The surface this binder covered was largely helical: a greasy stretch of leucine, valine and alanine near the target's N-terminus, and beside it a patch where hydrophobic side chains mingled with polar ones. The target was a solute-binding protein family 3/N-terminal domain-containing protein from the Terrabacteria group, and the design was a 77-residue minibinder with three helices.

Target sequence: MNARYPAVLTLLAIAIAACIPQPPEETPTPTPRATSARPRFELATYMYALQTKGRIRIGVLDKAIPFAVHDSSGLRTGFEVDLGRELAKAIFGPQQDPDSVIEWVSVDPTTAVSALTTLRADVTIARLAAPAAGTGSDAPIDLTDPYFLTGERILVKSSNAEIKDLPDLDTQTVCVQRDTAVAEHVVEASAFARTLALDTYASCLGALRQGQVDAIGADEAILWNLVKLDPDTKLVGRFVTTERYSIGMKKNAAGDRQGFLPFLNAWLADAIRDGTWARLYAQDIKTYSGETKTTPSQ

Starting binder: SIRKFKNAKEFEEWVFVQLVDAFLKIQPGEISDEEFAELLKKTLEEILENLDALPEETKKEFSEVIEIAEKTVKALS

Predicted complex (target, then binder):
Amino acid sequence: MNARYPAVLTLLAIAIAACIPQPPEETPTPTPRATSARPRFELATYMYALQTKGRIRIGVLDKAIPFAVHDSSGLRTGFEVDLGRELAKAIFGPQQDPDSVIEWVSVDPTTAVSALTTLRADVTIARLAAPAAGTGSDAPIDLTDPYFLTGERILVKSSNAEIKDLPDLDTQTVCVQRDTAVAEHVVEASAFARTLALDTYASCLGALRQGQVDAIGADEAILWNLVKLDPDTKLVGRFVTTERYSIGMKKNAAGDRQGFLPFLNAWLADAIRDGTWARLYAQDIKTYSGETKTTPSQ
Amino acid sequence: SIRKFKNAKEFEEWVFVQLVDAFLKIQPGEISDEEFAELLKKTLEEILENLDALPEETKKEFSEVIEIAEKTVKALS
């Protein structure tokens, strides 16, 4: 029997699958490393202090797929969580079980900075960007070099051959969610683009499917989810806007964070160069996004 | 609430949007599995109510959708 309305039936099949408990995804098994000594740090550094204490407190989000999730069973997963595990190995040694030395601290956008300044967390890996953290000598915290580059992008039908990048939006209609700044950002990036604001991105997808709009503009993580729900769509072009996520730490004052920021930056640069970052991206983001991403640049 | 639909195509597009909107609530992990199950149940119940109000000839076009949605609501109850 031929099914009518295959798009609706596909979504209903997804709904049924979502109602079935899934086996827990295997967490990556740490690869045994060749014997290596615990890292040595100078006595006055914060890394030495953490190592001596035997614990690092890492602030992470609870509800930020695919970056950080804290589920009802207490399991933490995601790219930022795994990046925190790699940081713990860099401080306590590659043979150390990172979960035995990490104290996870739940944060959100309103508490990530205060968690650092009130000493609830040693670092935050929580989608923290420079505007939210403050910058310069008056800022309450320091930020590392970015560990992730993201932003707003454009989604089109897979069959669309006309829109490949932002200049192609000229005279095209881009659907955006009402009451977001995305419409303004699209016009700033392509002055002759038209925008149509709808209440939800679900309505935007419906309008795209019906040919009422040519594209959808949104944060790329929203667009990743739309592609999963309608595989006849694709992301195209460069970022409309960019956002860079960095690790936060308390600003060094009178030596209380001596050497910590340079250590974090050097460690992150090494993780990018040696393939650790790409491995975590492949595990945690690429399986969700379906895209290859270039490593964050300095 | 019961909406008026001009034809089967208009109803299908409305159903598509309702289902996509429900699934987007998971992103970026805004609701728990239990909250999502309740949202999905409510969404399917509203779809079935609007479907029941359609003319019989239009309802026939959605017989497979009805069957799946009713089974899913039952499983979520």
């Amino acid at each position: 029997m031929n099914a009518r309305y295959p798009a609706v039936l596909t979504l209903l099949a997804i709904a049924i699958a979502a109602c079935i408990p899934q086996p827990p995804e295997e967490t990556p098994t740490p690869t045994p490393r060749a014997t290596s000594a615990r890292p040595r740090f100078e006595l006055a550094t914060y890394m030495y202090a953490l190592q001596t204490k035997g614990r690092i407190r890492i602030g992470v989000l609870d509800k930020a797929i695919p970056f950080a999730v804290h589920d009802s069973s207490g399991l933490r997963t995601g790219f930022e969580v795994d990046l925190g595990r790699e940081l713990a190995k860099a401080i306590f040694g590659p043979q150390q079980d990172p979960d035995s030395v990490i104290e996870w601290v739940s944060v959100d956008p309103t508490t990530a900075v205060s968690a650092l300044t009130t000493l609830r967390a040693d670092v935050t890996i929580a989608r923290l960007a420079a505007p939210a953290a403050g910058t310069g000598s008056d800022a309450p915290i320091d930020l590392t070099d970015p560990y992730f580059l993201t932003g707003e992008r454009i989604l089109v039908k897979s069959s669309n051959a006309e829109i490949k990048d932002l200049p192609d939006l000229d005279t095209q209609t881009v659907c955006v969610q009402r009451d977001t700044a995305v419409a303004e950002h699209v016009v700033e990036a392509s002055a002759f683009a038209r925008t149509l604001a709808l209440d939800t991105y679900a309505s935007c997808l419906g309008a795209l499917r019906q040919g009422q709009v040519d594209a959808i503009g949104a944060d790329e993580a929203i667009l990743w989810n739309l592609v999963k729900l309608d595989p006849d769509t694709k992301l195209v072009g460069r970022f409309v806007t960019t956002e860079r996520y960095s690790i936060g730490m308390k600003k060094n004052a009178a030596g209380d964070r001596q050497g910590f920021l340079p250590f974090l930056n050097a460690w992150l640069a090494d993780a990018i160069r040696d393939g650790t970052w790409a491995r975590l991206y492949a595990q945690d983001i690429k399986t969700y996004s379906g895209e290859t991403k270039t490593t964050p640049s300095q | 609430s019961i909406r008026k639909f001009k034809n089967a195509k208009e109803f299908e597009e409305w159903v598509f949007v309702q289902l996509v909107d429900a699934f987007l609530k998971i992103q970026p992990g805004e609701i728990s599995d239990e909250e999502f199950a309740e949202l999905l149940k409510k969404t399917l119940e509203e779809i079935l109510e609007n479907l029941d109000a359609l003319p019989e000839e239009t309802k026939k076009e959605f017989s497979e959708v009805i069957e799946i949605a009713e089974k899913t609501v039952k499983a979520l109850s």

Every gain, loss and tie described here, like every structure, was computed rather than measured. Each round made one mutation in the template, meaning the best binder up to that point.

## Round 1: Glu12Ile

Glu12, on the binder's first helix, lay against the target's Tyr5 and Val8 and formed a salt bridge with its Arg209. Carrying Glu12Ile, the design was predicted to bind more weakly than the template. No reliable pose emerged, but isoleucine cannot pair with arginine's charge, so losing the bridge was a plausible cause.

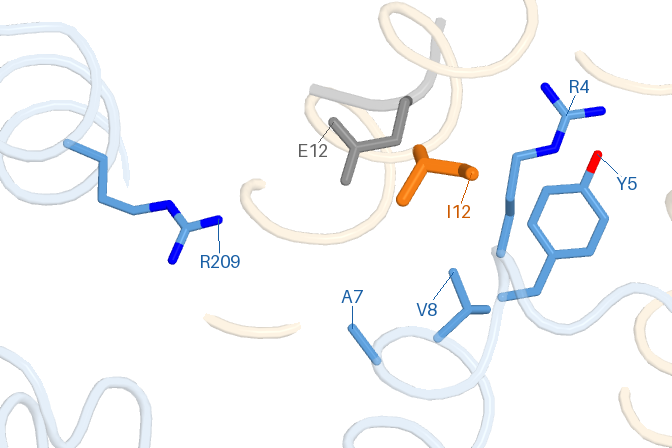
Glu12Ile near Tyr5, Val8 and Arg209, with the old side chain gray, the new one orange and target residues blue. The close-ups each come from a single predicted structure, whose polar contacts are dashed; a bond that most other predictions lack is treated as absent in the text.

## Round 2: Glu12Leu

Glu12Leu replaced the same salt-bridging glutamate with leucine, which suits helices better than isoleucine does. When it was introduced, the modelled complex was weaker, and its pose was again uncertain. Two hydrophobic replacements faring alike suggested that the missing charge mattered more than side-chain shape.

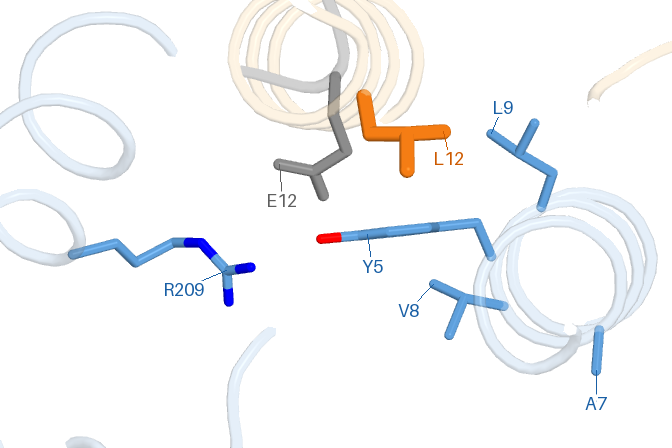
Glu12Leu beside the target's Tyr5, Val8, Leu9 and Arg209.

## Round 3: Phe16Arg

The binder's Phe16, on helix 1, spanned both parts of the site, touching the target's Ala7, Leu11, Leu205 and Arg209. With Phe16Arg, the computed complex seemed far more loosely bound. There was no trustworthy pose to inspect, but a positive charge would probably sit badly among hydrophobic groups and next to another arginine.

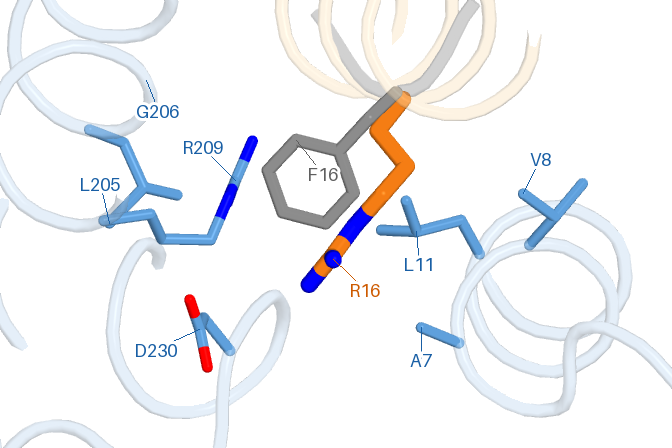
Phe16Arg among the target's Ala7, Leu11, Leu205 and Arg209.

## Round 4: Pro28Tyr

At the end of helix 1, Pro28 shared a backbone hydrogen bond with the target's Ala64. The Pro28Tyr variant was expected to associate about as readily as the template, which stayed unchanged.

Tyrosine rested on the target's Ile222 and Asn225, hydrogen-bonding to Asn225 and to the backbone of Ile222. These gains may have been offset by the loss of the Ala64 bond and of a contact between binder Glu13 and target Gln210.

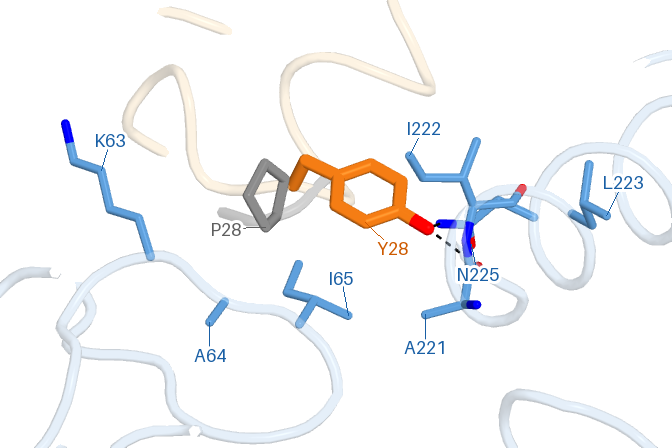
Pro28Tyr with the target's Ala64, Ile222 and Asn225.

## Round 5: Glu13Gln

Glu13, on helix 1, made its own salt bridge to the target's Arg209 and leaned on Gln210. The Glu13Gln variant was predicted to bind more strongly, and it became the template.

Glutamine held on to Arg209 through a hydrogen bond, still touched Gln210, and settled against the target's Gly206, bonding to its backbone. An amide can donate hydrogen bonds where a carboxylate cannot, and with Glu12 available to pair with Arg209, that may have been worth more than a second charge.

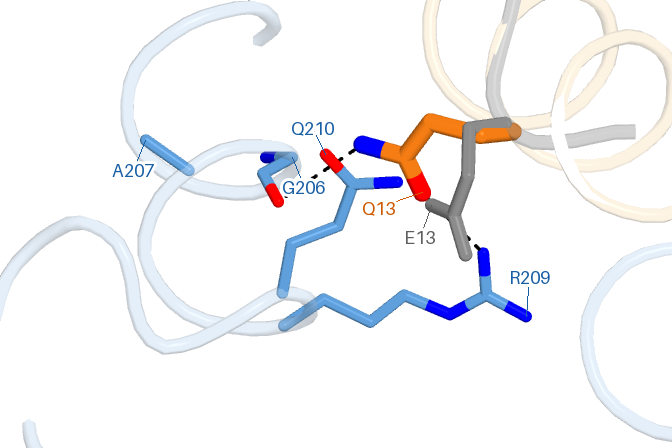
Glu13Gln next to the target's Gly206, Arg209 and Gln210.

## Round 6: Pro28Met

In this template, the binder's Pro28 rested against the target's Ala64. With Pro28Met, the design ranked far above the template in predicted binding, and the mutation was kept alongside Glu13Gln.

Methionine reached the target's Ile222, while binder Gln27 gained a contact with target Leu229. Tyrosine had also removed the proline and reached Ile222, so the flexible, nonpolar methionine perhaps simply fitted better, although the two were tested on different templates.

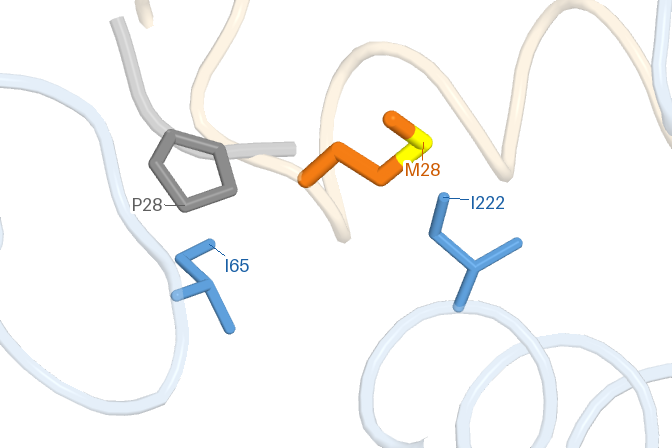
Pro28Met near the target's Ile65 and Ile222, with the old binder laid onto the new pose.

## Round 7: Glu30Asn

Glu30 sat in the loop after helix 1 and had no lasting contact with the target. Carrying Glu30Asn, the design was computed to be a weaker binder than the template. Asparagine found no steady partner either, so the contacts did not explain the drop.

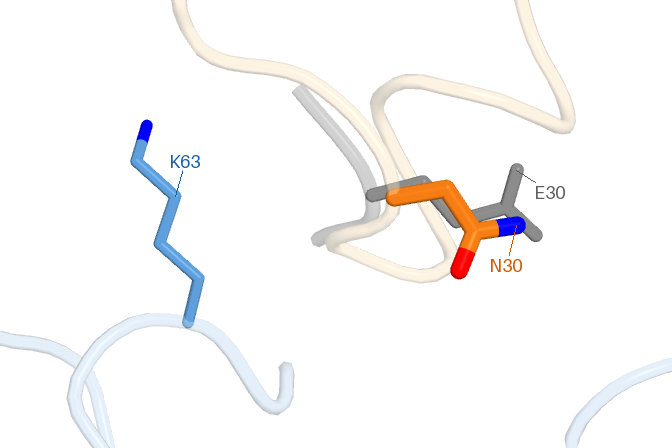
Glu30Asn shown with the target's Lys63.

## Round 8: Phe23Tyr

On helix 1, Phe23 nestled among the target's Leu11, Ile14, Ala15 and Leu229. When Phe23Tyr added a hydroxyl to the ring, the predicted complex was weaker.

Tyrosine kept Ile14 and Leu229 but exchanged Leu11 and Ala15 for Ala18, and contacts elsewhere were both gained and lost. The longer side chain, with its polar tip, probably suited this greasy spot less well.

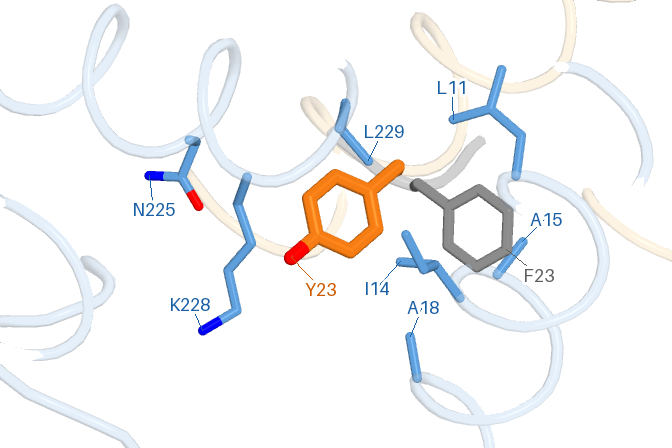
Phe23Tyr among the target's Leu11, Ile14, Ala15, Ala18 and Leu229.

## Round 9: Phe16Glu

The binder's Phe16 now touched the target's Asp230 as well as Ala7, Leu11, Leu205 and Arg209. With Phe16Glu, the modelled complex seemed much more loosely bound.

Glutamate touched Val8 and Leu11 and formed a salt bridge with Arg209, but binder Glu12 lost its own bridge, and Gln13 let go of target Gly206. With either charge faring so poorly here, the position appeared to depend on the ring's broad hydrophobic packing.

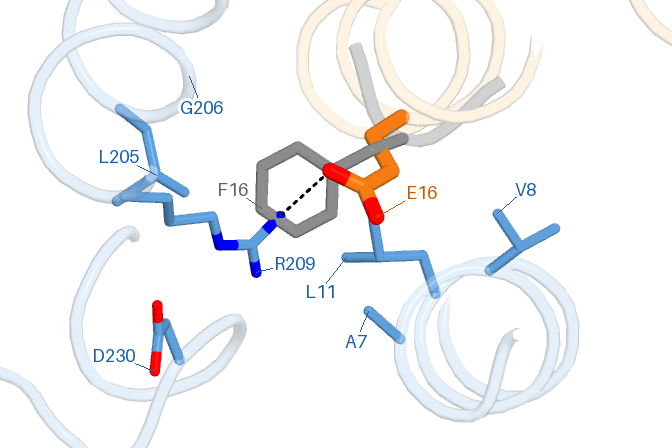
Phe16Glu with the target's Val8, Leu11, Leu205, Arg209 and Asp230.

## Round 10: Phe62Glu

Over on helix 3, Phe62 lay against the target's Tyr5. The Phe62Glu variant was expected to bind far less strongly than the template.

Glutamate only grazed Tyr5. The binder's Glu12 also lost its hold on target Val8 and Arg209, and Gln13 lost its hydrogen bond to Arg209. The aromatic contact may therefore have steadied this whole end of the interface.

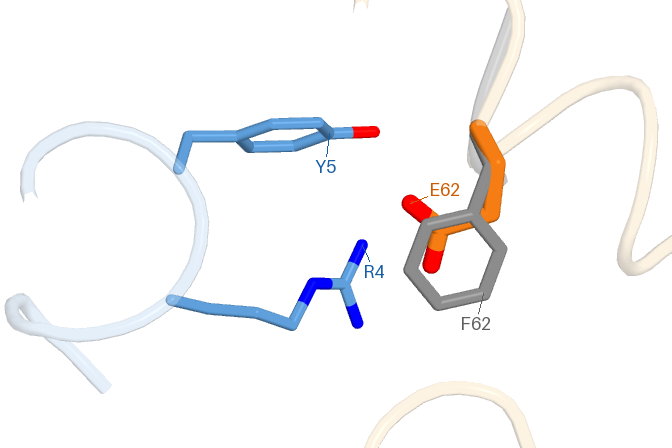
Phe62Glu beside the target's Arg4 and Tyr5.

## Round 11: Val15Trp

Val15, on helix 1, made a compact hydrophobic contact with the target's Val8. With Val15Trp, the binder ranked below the template in predicted affinity. The much larger tryptophan still touched only Val8, suggesting that its bulk had to be accommodated without earning any new partner.

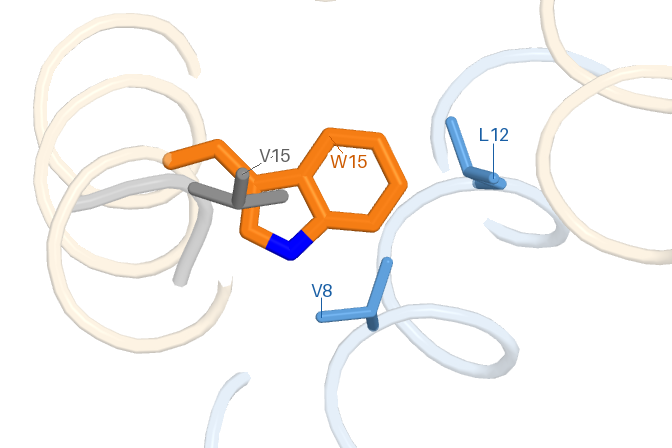
Val15Trp near the target's Val8 and Leu12.

## Round 12: Glu61His

Glu61, on helix 3, lay along the target's Arg4, formed a salt bridge with it and hydrogen-bonded to Tyr5. Carrying Glu61His, the design was predicted to be a far weaker binder than the template.

The pose shifted, with histidine touching the target's Pro6 and Ala7 and hydrogen-bonding to Thr10 and the Pro6 backbone. Helix 1 picked up hydrophobic contacts but lost the Glu12 salt bridge and the Gln13 bond to target Gly206. Glutamate had probably helped keep the binder aligned.

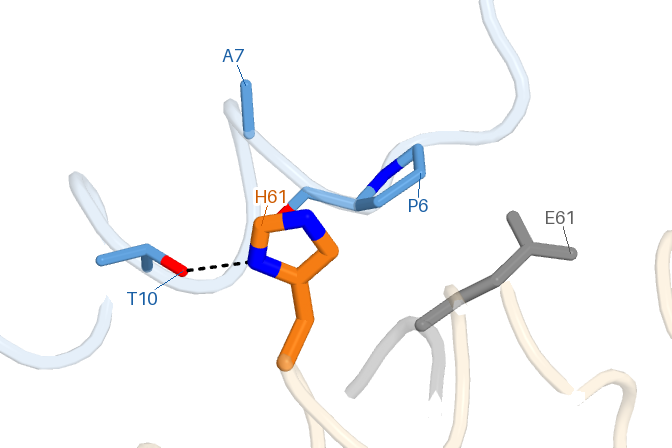
Glu61His near the target's Pro6, Ala7 and Thr10, with the old binder laid onto the new pose.

## Round 13: Phe23Ile

Phe23Ile put a smaller, branched side chain where the binder's ring had met the target's Leu11, Ile14, Ala15 and Leu229. When it was introduced, the computed complex was tighter, and this variant became the template.

Isoleucine kept all those partners. Binder Phe36 now reached target Ala15 and Ala18, and Gln13 gained a hydrogen bond to target Gln210, though some contacts disappeared, including Glu61's salt bridge. Taken with the tyrosine result, this suggested that a compact, nonpolar residue let its neighbours settle closer.

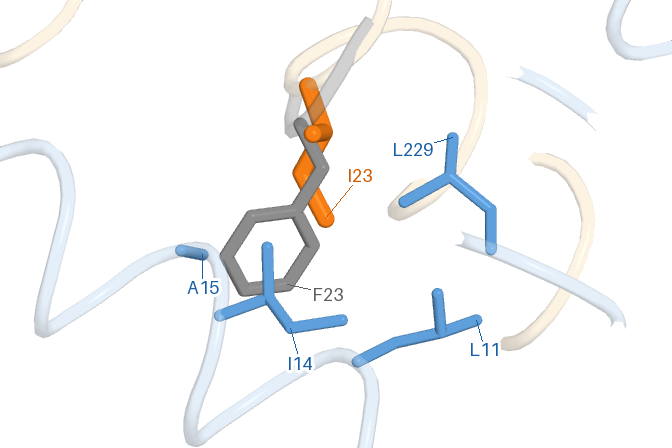
Phe23Ile among the target's Leu11, Ile14, Ala15 and Leu229.

## Round 14: Asp21Met

Asp21, on helix 1, touched the target's Ala202. With Asp21Met, the predicted complex seemed far more loosely bound than the template's.

Methionine still met Ala202, and binder Leu24 gained a contact with target Leu229, but Gln27 lost both its packing and its backbone hydrogen bond with target Ile65. That may have contributed, though the contacts at position 21 itself did not explain so large a fall.

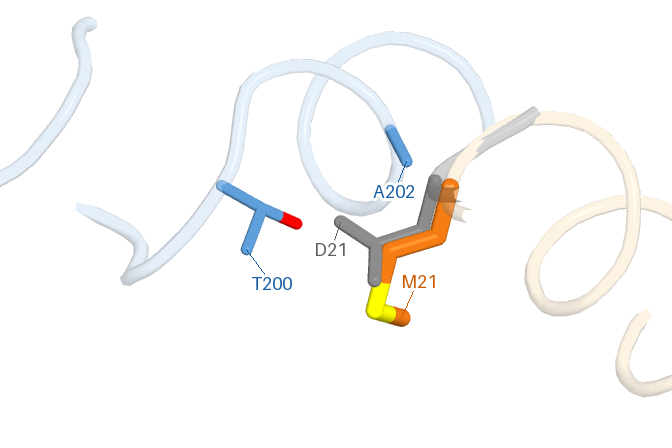
Asp21Met beside the target's Thr200 and Ala202.

## What this target wants

The best design came from round 13 and combined Glu13Gln, Phe23Ile and Pro28Met. It ranked far above the start in predicted binding, with a confidently modelled interface.

Final binder: SIRKFKNAKEFEQWVFVQLVDAILKIQMGEISDEEFAELLKKTLEEILENLDALPEETKKEFSEVIEIAEKTVKALS

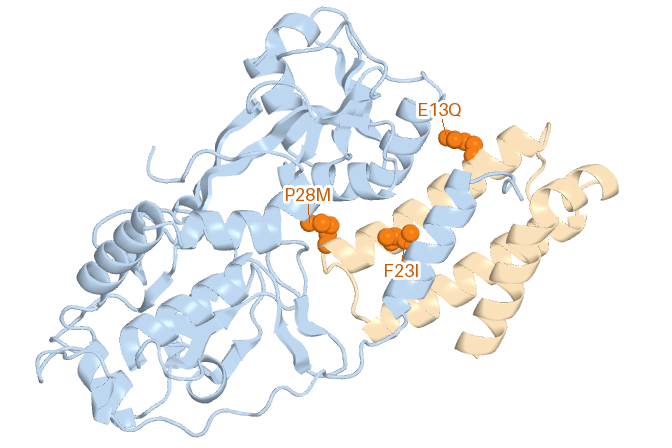
The whole final complex, with the target pale blue, the binder pale orange and the side chains that differ from the start as orange spheres.

Helix 1 carried most of the interface, presenting Val15, Phe16, Leu19, Val20, Ile23 and Leu24 to the target's hydrophobic surface. The predictions favored nonpolar side chains of a suitable size: small at 15, an aromatic ring at 16, compact and branched at 23, and a flexible methionine at 28 to meet the target's Ile222.

Around the target's Arg209, they favored a negative charge at binder position 12 and a neutral amide at 13. On helix 3, they preferred glutamate at 61 and phenylalanine at 62, both engaging the target's Tyr5. Asp21 and Glu30 were also worth keeping, for less clear reasons.

The largest predicted penalties came from a charge in place of Phe16 or Phe62, histidine at 61 and methionine at 21. Hydrophobic replacements for Glu12 and extra bulk at 15 or 23 were also best avoided. Several of the losing variants made new contacts while giving up others, so a mutation was best judged by what happened across the whole interface.